Engineer: A phenylalanine flanked by isoleucine and glycine marks this site on a bacterial transferase hexapeptide repeat protein from Gammaproteobacteria.

The target is: MNFLIKKIIIKIFKITRVLAYSYISDQKLKCKKLQPVLVKGDGVININSSVTFGVERSNHFFTSYAYIDSRGKSSSISIDKNCVFNNSATIISDHEKITIGENCIFGSNLEIINSDFHKLYNSNAIKRKK

The starting 72-residue minibinder is: GELRVRSSDFFAESRDDVEETDTTRRSRFKIESGDRTYRFAVETDLRTGEYVVTVDAPDDPEVNGRTVPARS

In silico complex, binder last:
Amino acid sequence: MNFLIKKIIIKIFKITRVLAYSYISDQKLKCKKLQPVLVKGDGVININSSVTFGVERSNHFFTSYAYIDSRGKSSSISIDKNCVFNNSATIISDHEKITIGENCIFGSNLEIINSDFHKLYNSNAIKRKK
Amino acid sequence: GELRVRSSDFFAESRDDVEETDTTRRSRFKIESGDRTYRFAVETDLRTGEYVVTVDAPDDPEVNGRTVPARS
Repeated sequence: MNFLIKKIIIKIFKITRVLAYSYISDQKLKCKKLQPVLVKGDGVININSSVTFGVERSNHFFTSYAYIDSRGKSSSISIDKNCVFNNSATIISDHEKITIGENCIFGSNLEIINSDFHKLYNSNAIKRKK
Repeated sequence: GELRVRSSDFFAESRDDVEETDTTRRSRFKIESGDRTYRFAVETDLRTGEYVVTVDAPDDPEVNGRTVPARS
């Protein structure tokens, strides 16, 4: 019976983490949360219910969470149907709109950020100054 | 504001826009930010696992045509 007990413990741990992050979030999302999703900000967030966050057989599934932050009432983040985000995704929109089209698959540690980064340069990022 | 897209472990792709040969896999996806459209093309060498991301963003001349290095 050790196999069944391990399955129950793992399931409780996964569910508890997802619920805790949803409770402390500023908005509620109706999508597939295999790992926790922390939602911040007062901007619009339109994430299709078929979107999935987390991949159980990938790095950091049990230690990370997705971070979604729509900063400001004029901000929006829209993610269309059937998108899948591997573990540790970060999406931040700062007083602007981000739209991600349907049927996309993103690898782990994805960062999609449109904040105003005058101060810092990262060679692995697409940069544009206004 | 500045748009930043990166991933440390894996590239991004659209499942509906994938072309694959014996040695390469090519996929495309789109992200809209503000009034600008950023079209990404990801090309993976299936023998090595290395990939390159190219950006087509005619509305953003500083980024348009750039290659974004990515690691497998």

How do they meet?

Analyst: Every structure and binding outcome here is computed from a model of the interface, not measured. That phenylalanine, target F106, lies against binder A12 and F29. The binder's strands pair with the target's through backbone hydrogen bonds at target T99, I105, E111 and I113.

Engineer: With that design as the baseline, what do binder mutations G34H and E62D do?

Analyst: They give a poorer predicted binder. Binder G34 bonds to target K97 through the backbone, while E62 has no stable contact. The variant cannot be placed reliably, so the cause is unclear.

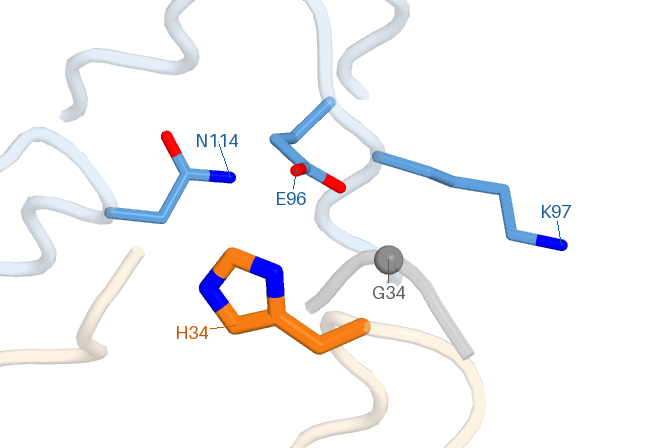
G34H near target E96, K97 and N114, with the old side chain gray, the new one orange and target residues blue. Each close-up shows one of several predicted models, with close polar atoms joined by dashes; the discussion ignores those that don't recur across predictions.

Engineer: What about L3Y?

Analyst: It is a far poorer predicted binder. In a binder loop, L3 rests against target N114. With tyrosine the complex becomes uncertain, perhaps because the ring is too bulky.

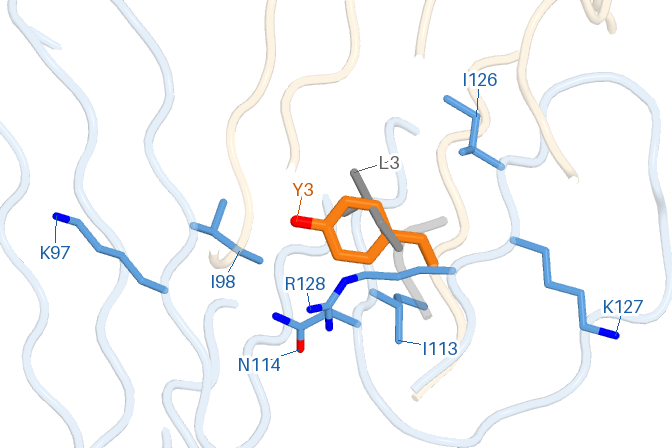
L3Y near target I98, I113 and N114.

Engineer: And E2R with E13M?

Analyst: This is a better predicted binder and becomes the baseline. Binder position 2 trades a backbone bond to target S115 for glancing contacts with I113, N114 and D116, while position 13 keeps its backbone bond to I105. Binder F29 and I31 gain contacts with target C104 and I100, though L3 leaves N114. Shedding negative charge may suit a site containing several acidic residues, but neither mutation is isolated.

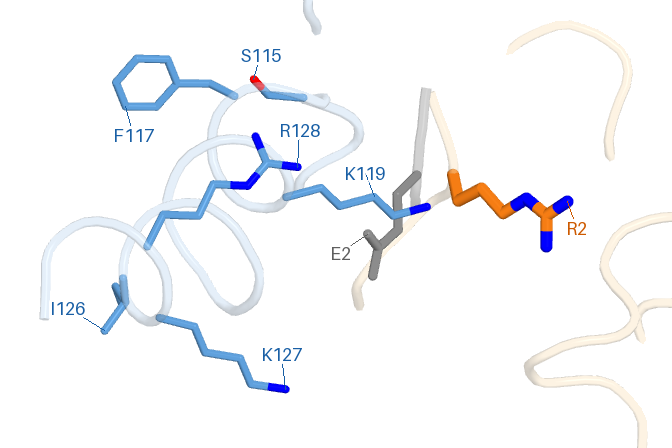
E2R near target S115, F117 and K119.

Engineer: How do R15Q and F29Y fare?

Analyst: The result is a much poorer predicted binder. Binder Q15 keeps the bonds to target N82 and N103, and Y29 still meets C104 and F106. Burying a hydroxyl could be costly, but the contacts show no clear cause.

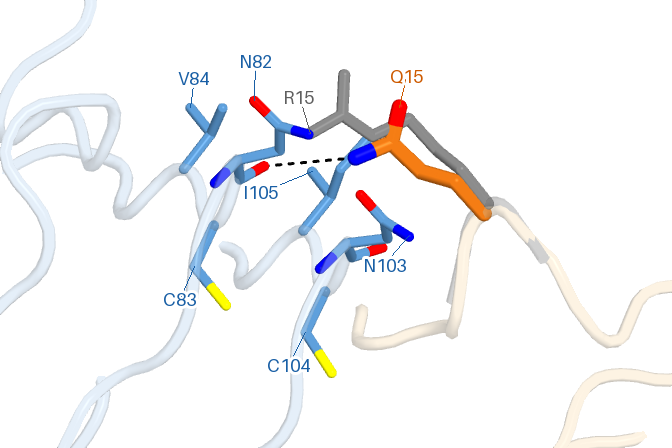
R15Q near target N82, N103 and I105.

Engineer: R4Y with S33F?

Analyst: That pair makes a far poorer predicted binder, with no dependable arrangement. In the baseline's strands, R4 forms a salt bridge with target E111 and S33 hydrogen-bonds to N114. Tyrosine lacks the charge and phenylalanine the hydroxyl, so either could be responsible.

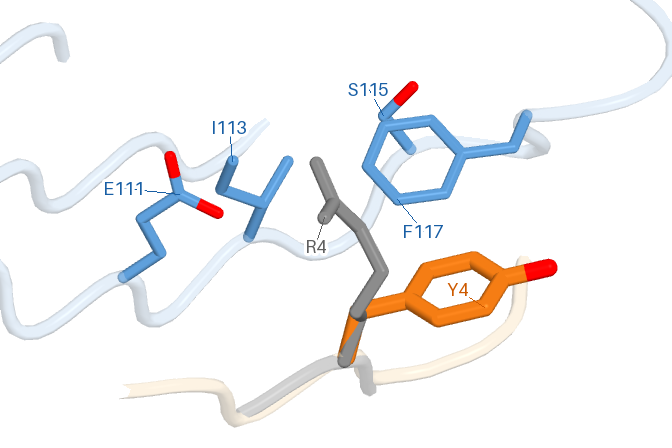
R4Y near target E111 and I113.

Engineer: What about S7I and S33W?

Analyst: Again it is a much poorer predicted binder, of uncertain placement. Binder S7 bonds to the backbone of target S108, and S33 to N114. Large hydrophobic groups may not fit these polar spots.

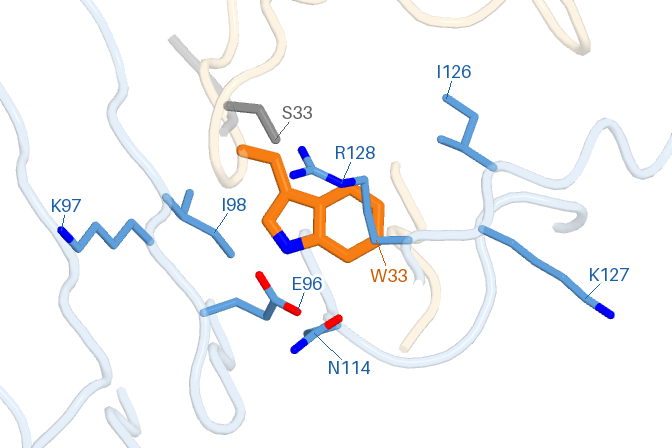
S33W near target E96, K97 and N114.

Engineer: And S7N with G34K?

Analyst: This too is a far poorer predicted binder. Both loop residues grow where the binder meets the backbone of target S108 and K97. Crowding is plausible, but no reliable complex emerges to show it.

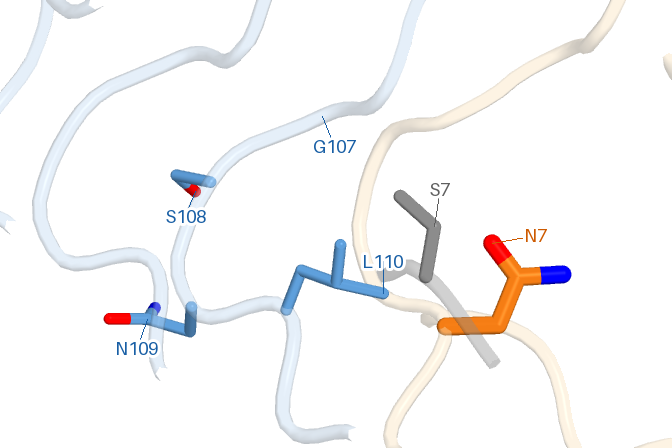
S7N near target G107, S108 and L110.

Engineer: What happens with R15E and A57G?

Analyst: They yield a better predicted binder, and both carry forward. Binder position 15 loses its bond to target N82 but stays against N103 and I105, while position 57 has no stable contact either way. Binder R36 gains a salt bridge to target E96, D9 a bond to the S108 backbone, and E32 contact with T99. These gains may outweigh the hydrophobic contacts lost by binder V5, F29 and I31, though the credit cannot be divided between the mutations.

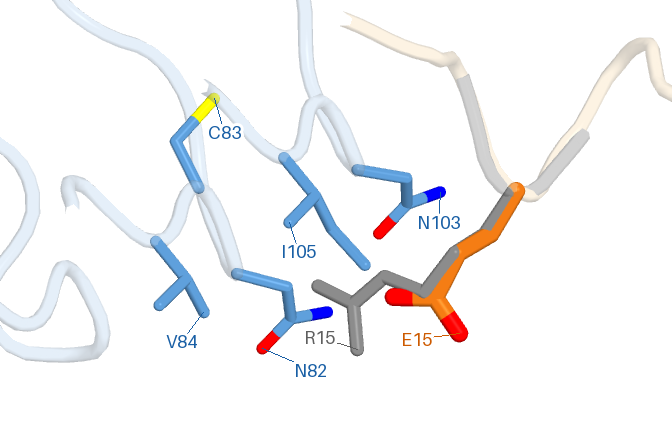
R15E near target N82, N103 and I105.

Engineer: E62I by itself?

Analyst: It is a much poorer predicted binder. Neither side chain at this loop position holds onto the target, and a new bond from binder S8 to target S108 does not explain the drop.

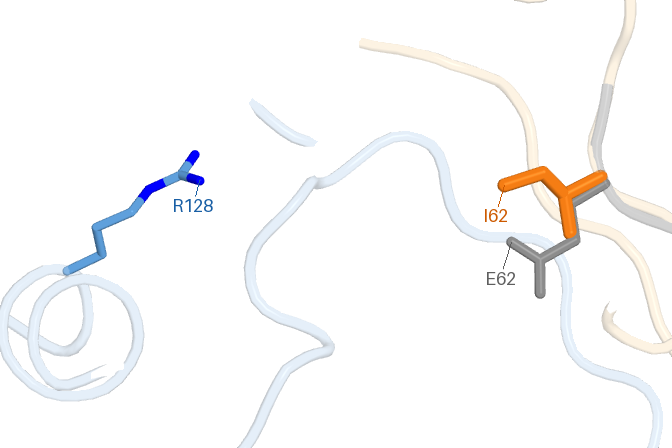
E62I with target R128.

Engineer: And R6Q?

Analyst: The variant is about as good a predicted binder, so the baseline stays. Glutamine preserves arginine's strand pairing and close contact with target E111, suggesting the charge is dispensable here.

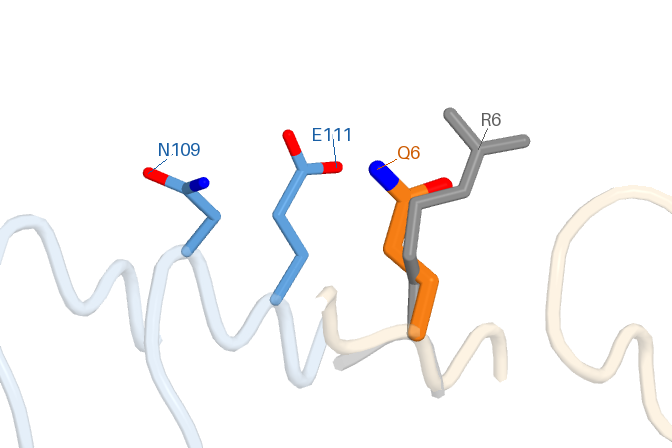
R6Q near target N109 and E111.

Engineer: What does R66Y do?

Analyst: It produces a far poorer predicted binder. This loop position makes no lasting target contact before or after, and binder F29 even regains target F106, so the interface offers no explanation.

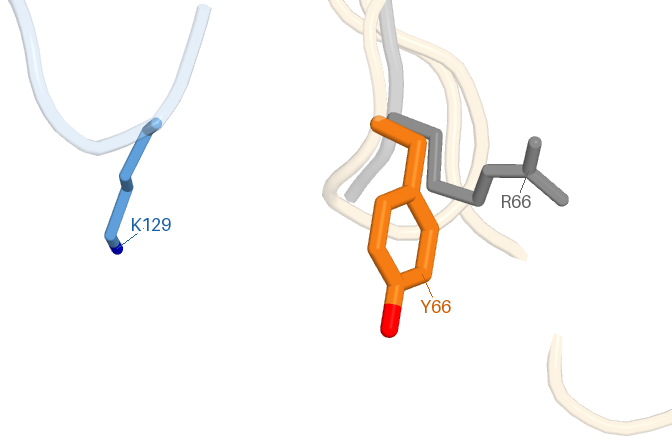
R66Y with target K129.

Engineer: F11W together with E62R?

Analyst: A much poorer predicted binder results. The backbone bond of binder position 11 moves from target G107 to I105, and binder S8 and D9 lose bonds to N109 and S108 respectively. That loop rearrangement may hurt, but so may replacing E62, although position 62 still has no stable contact.

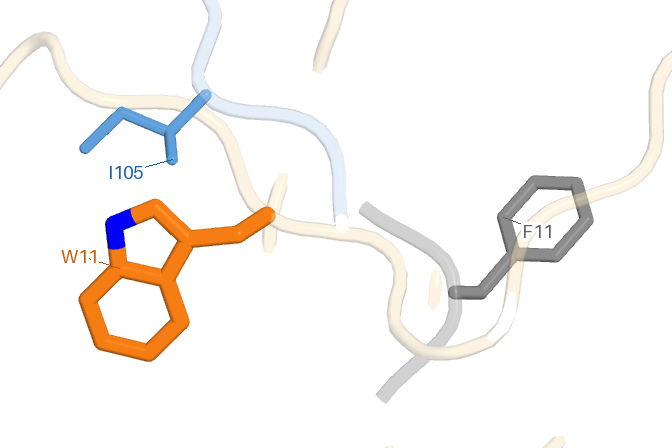
F11W beside target I105, with the old binder laid onto the new pose.

Engineer: How about S33N?

Analyst: It is a better predicted binder and the new baseline. Binder N33 keeps serine's hydrogen bond to target N114, sits snugly against it, and adds a bond to E96. The slightly longer amide, both donor and acceptor, seems suited to bridging them.

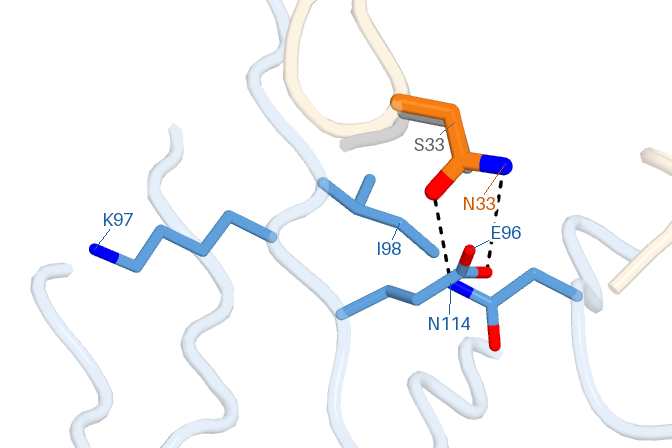
S33N near target E96 and N114.

Engineer: F11L with R66E?

Analyst: Together they make a far poorer predicted binder. Binder L11 loses the backbone bond to target G107 and only grazes I105, while S7, F10 and D16 also lose contacts. Binder E66 has no regular partner, yet either mutation could contribute.

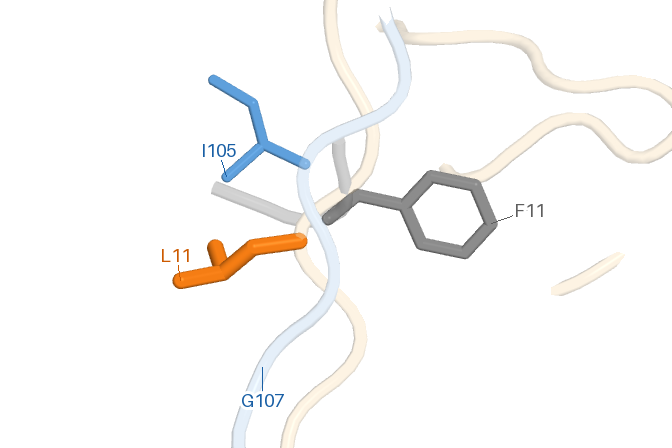
F11L near target I105 and G107.

Engineer: And R6Y with R66E?

Analyst: That is also a much poorer predicted binder. Binder Y6 holds target E111 as arginine does, but S7, F10 and D16 lose contacts again, which casts suspicion on the shared R66E.

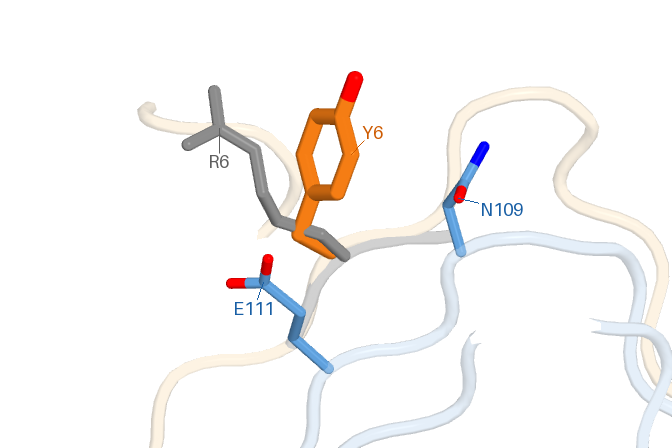
R6Y near target N109 and E111.

Engineer: What about R66E alone?

Analyst: It suffices to give a far poorer predicted binder. Position 66 still makes no lasting contact, but binder S7 loses its bond to target G107. Since tyrosine also fares badly, arginine may support the binder's own structure.

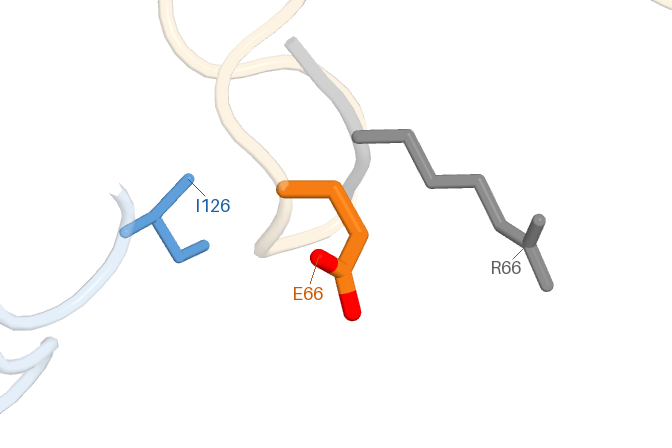
R66E with target I126.

Engineer: And E32Q alongside R66E?

Analyst: The combination is a much poorer predicted binder. Binder Q32 retains glutamate's strand pairing with target T99, while S7 lets go of G107, and F10 and E15 slip off I105. R66E could account for the decline.

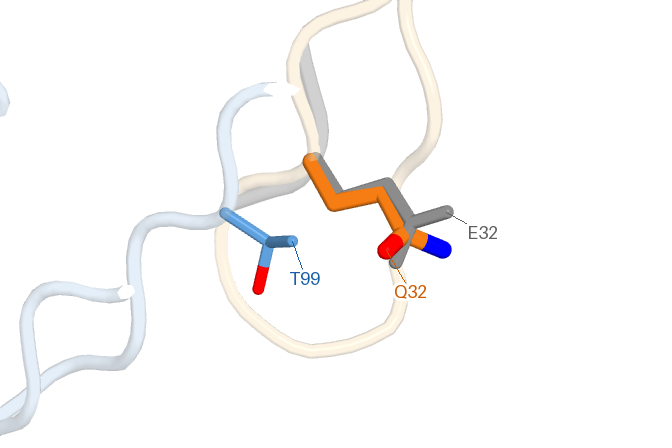
E32Q beside target T99.

Engineer: F11L with K30A?

Analyst: They give a far poorer predicted binder. Binder L11 keeps the bond to target G107 here, and strand position 30 only brushes the target either way. Binder S7, D9 and F10 lose contacts, so F11 may brace that loop, but K30A could also matter.

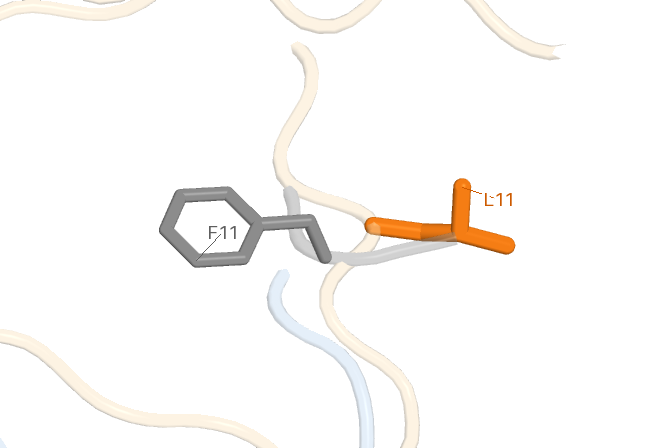
F11L, with no target residue close enough to draw.

Engineer: Which design comes out best overall?

Analyst: The one carrying E2R, E13M, R15E, S33N and A57G. It is a far better predicted binder than the start, with a confidently modelled interface.

Its sequence is: GRLRVRSSDFFAMSEDDVEETDTTRRSRFKIENGDRTYRFAVETDLRTGEYVVTVDGPDDPEVNGRTVPARS

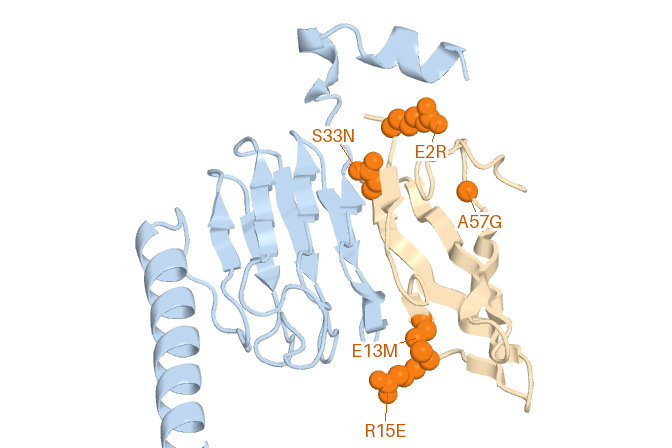
The whole final complex, target pale blue and binder pale orange, with side chains that differ from the start as orange spheres.

Engineer: So what does this target want?

Analyst: The predictions favor backbone pairing: binder R4, R6, F11, M13, E15, E32 and G34 bond to target I113, E111, G107, I105, N103, T99 and K97 respectively. Some of these side chains can vary, as glutamine at 6 shows. Nonpolar binder F10, A12 and I31 cover target I105, F106 and I112, while short polar residues at 7 to 9 bond to target G107 through N109. The clearest side-chain gain is asparagine at 33, bridging target E96 and N114, with binder R36 supplying positive charge to E96.

They also favor keeping binder L3, E62 and R66, where single mutations cost heavily despite their lack of stable contacts in the final complex. Aromatics at 33, larger residues at 7 or 34, and replacements for F11 look best avoided, though that evidence comes only from paired mutations.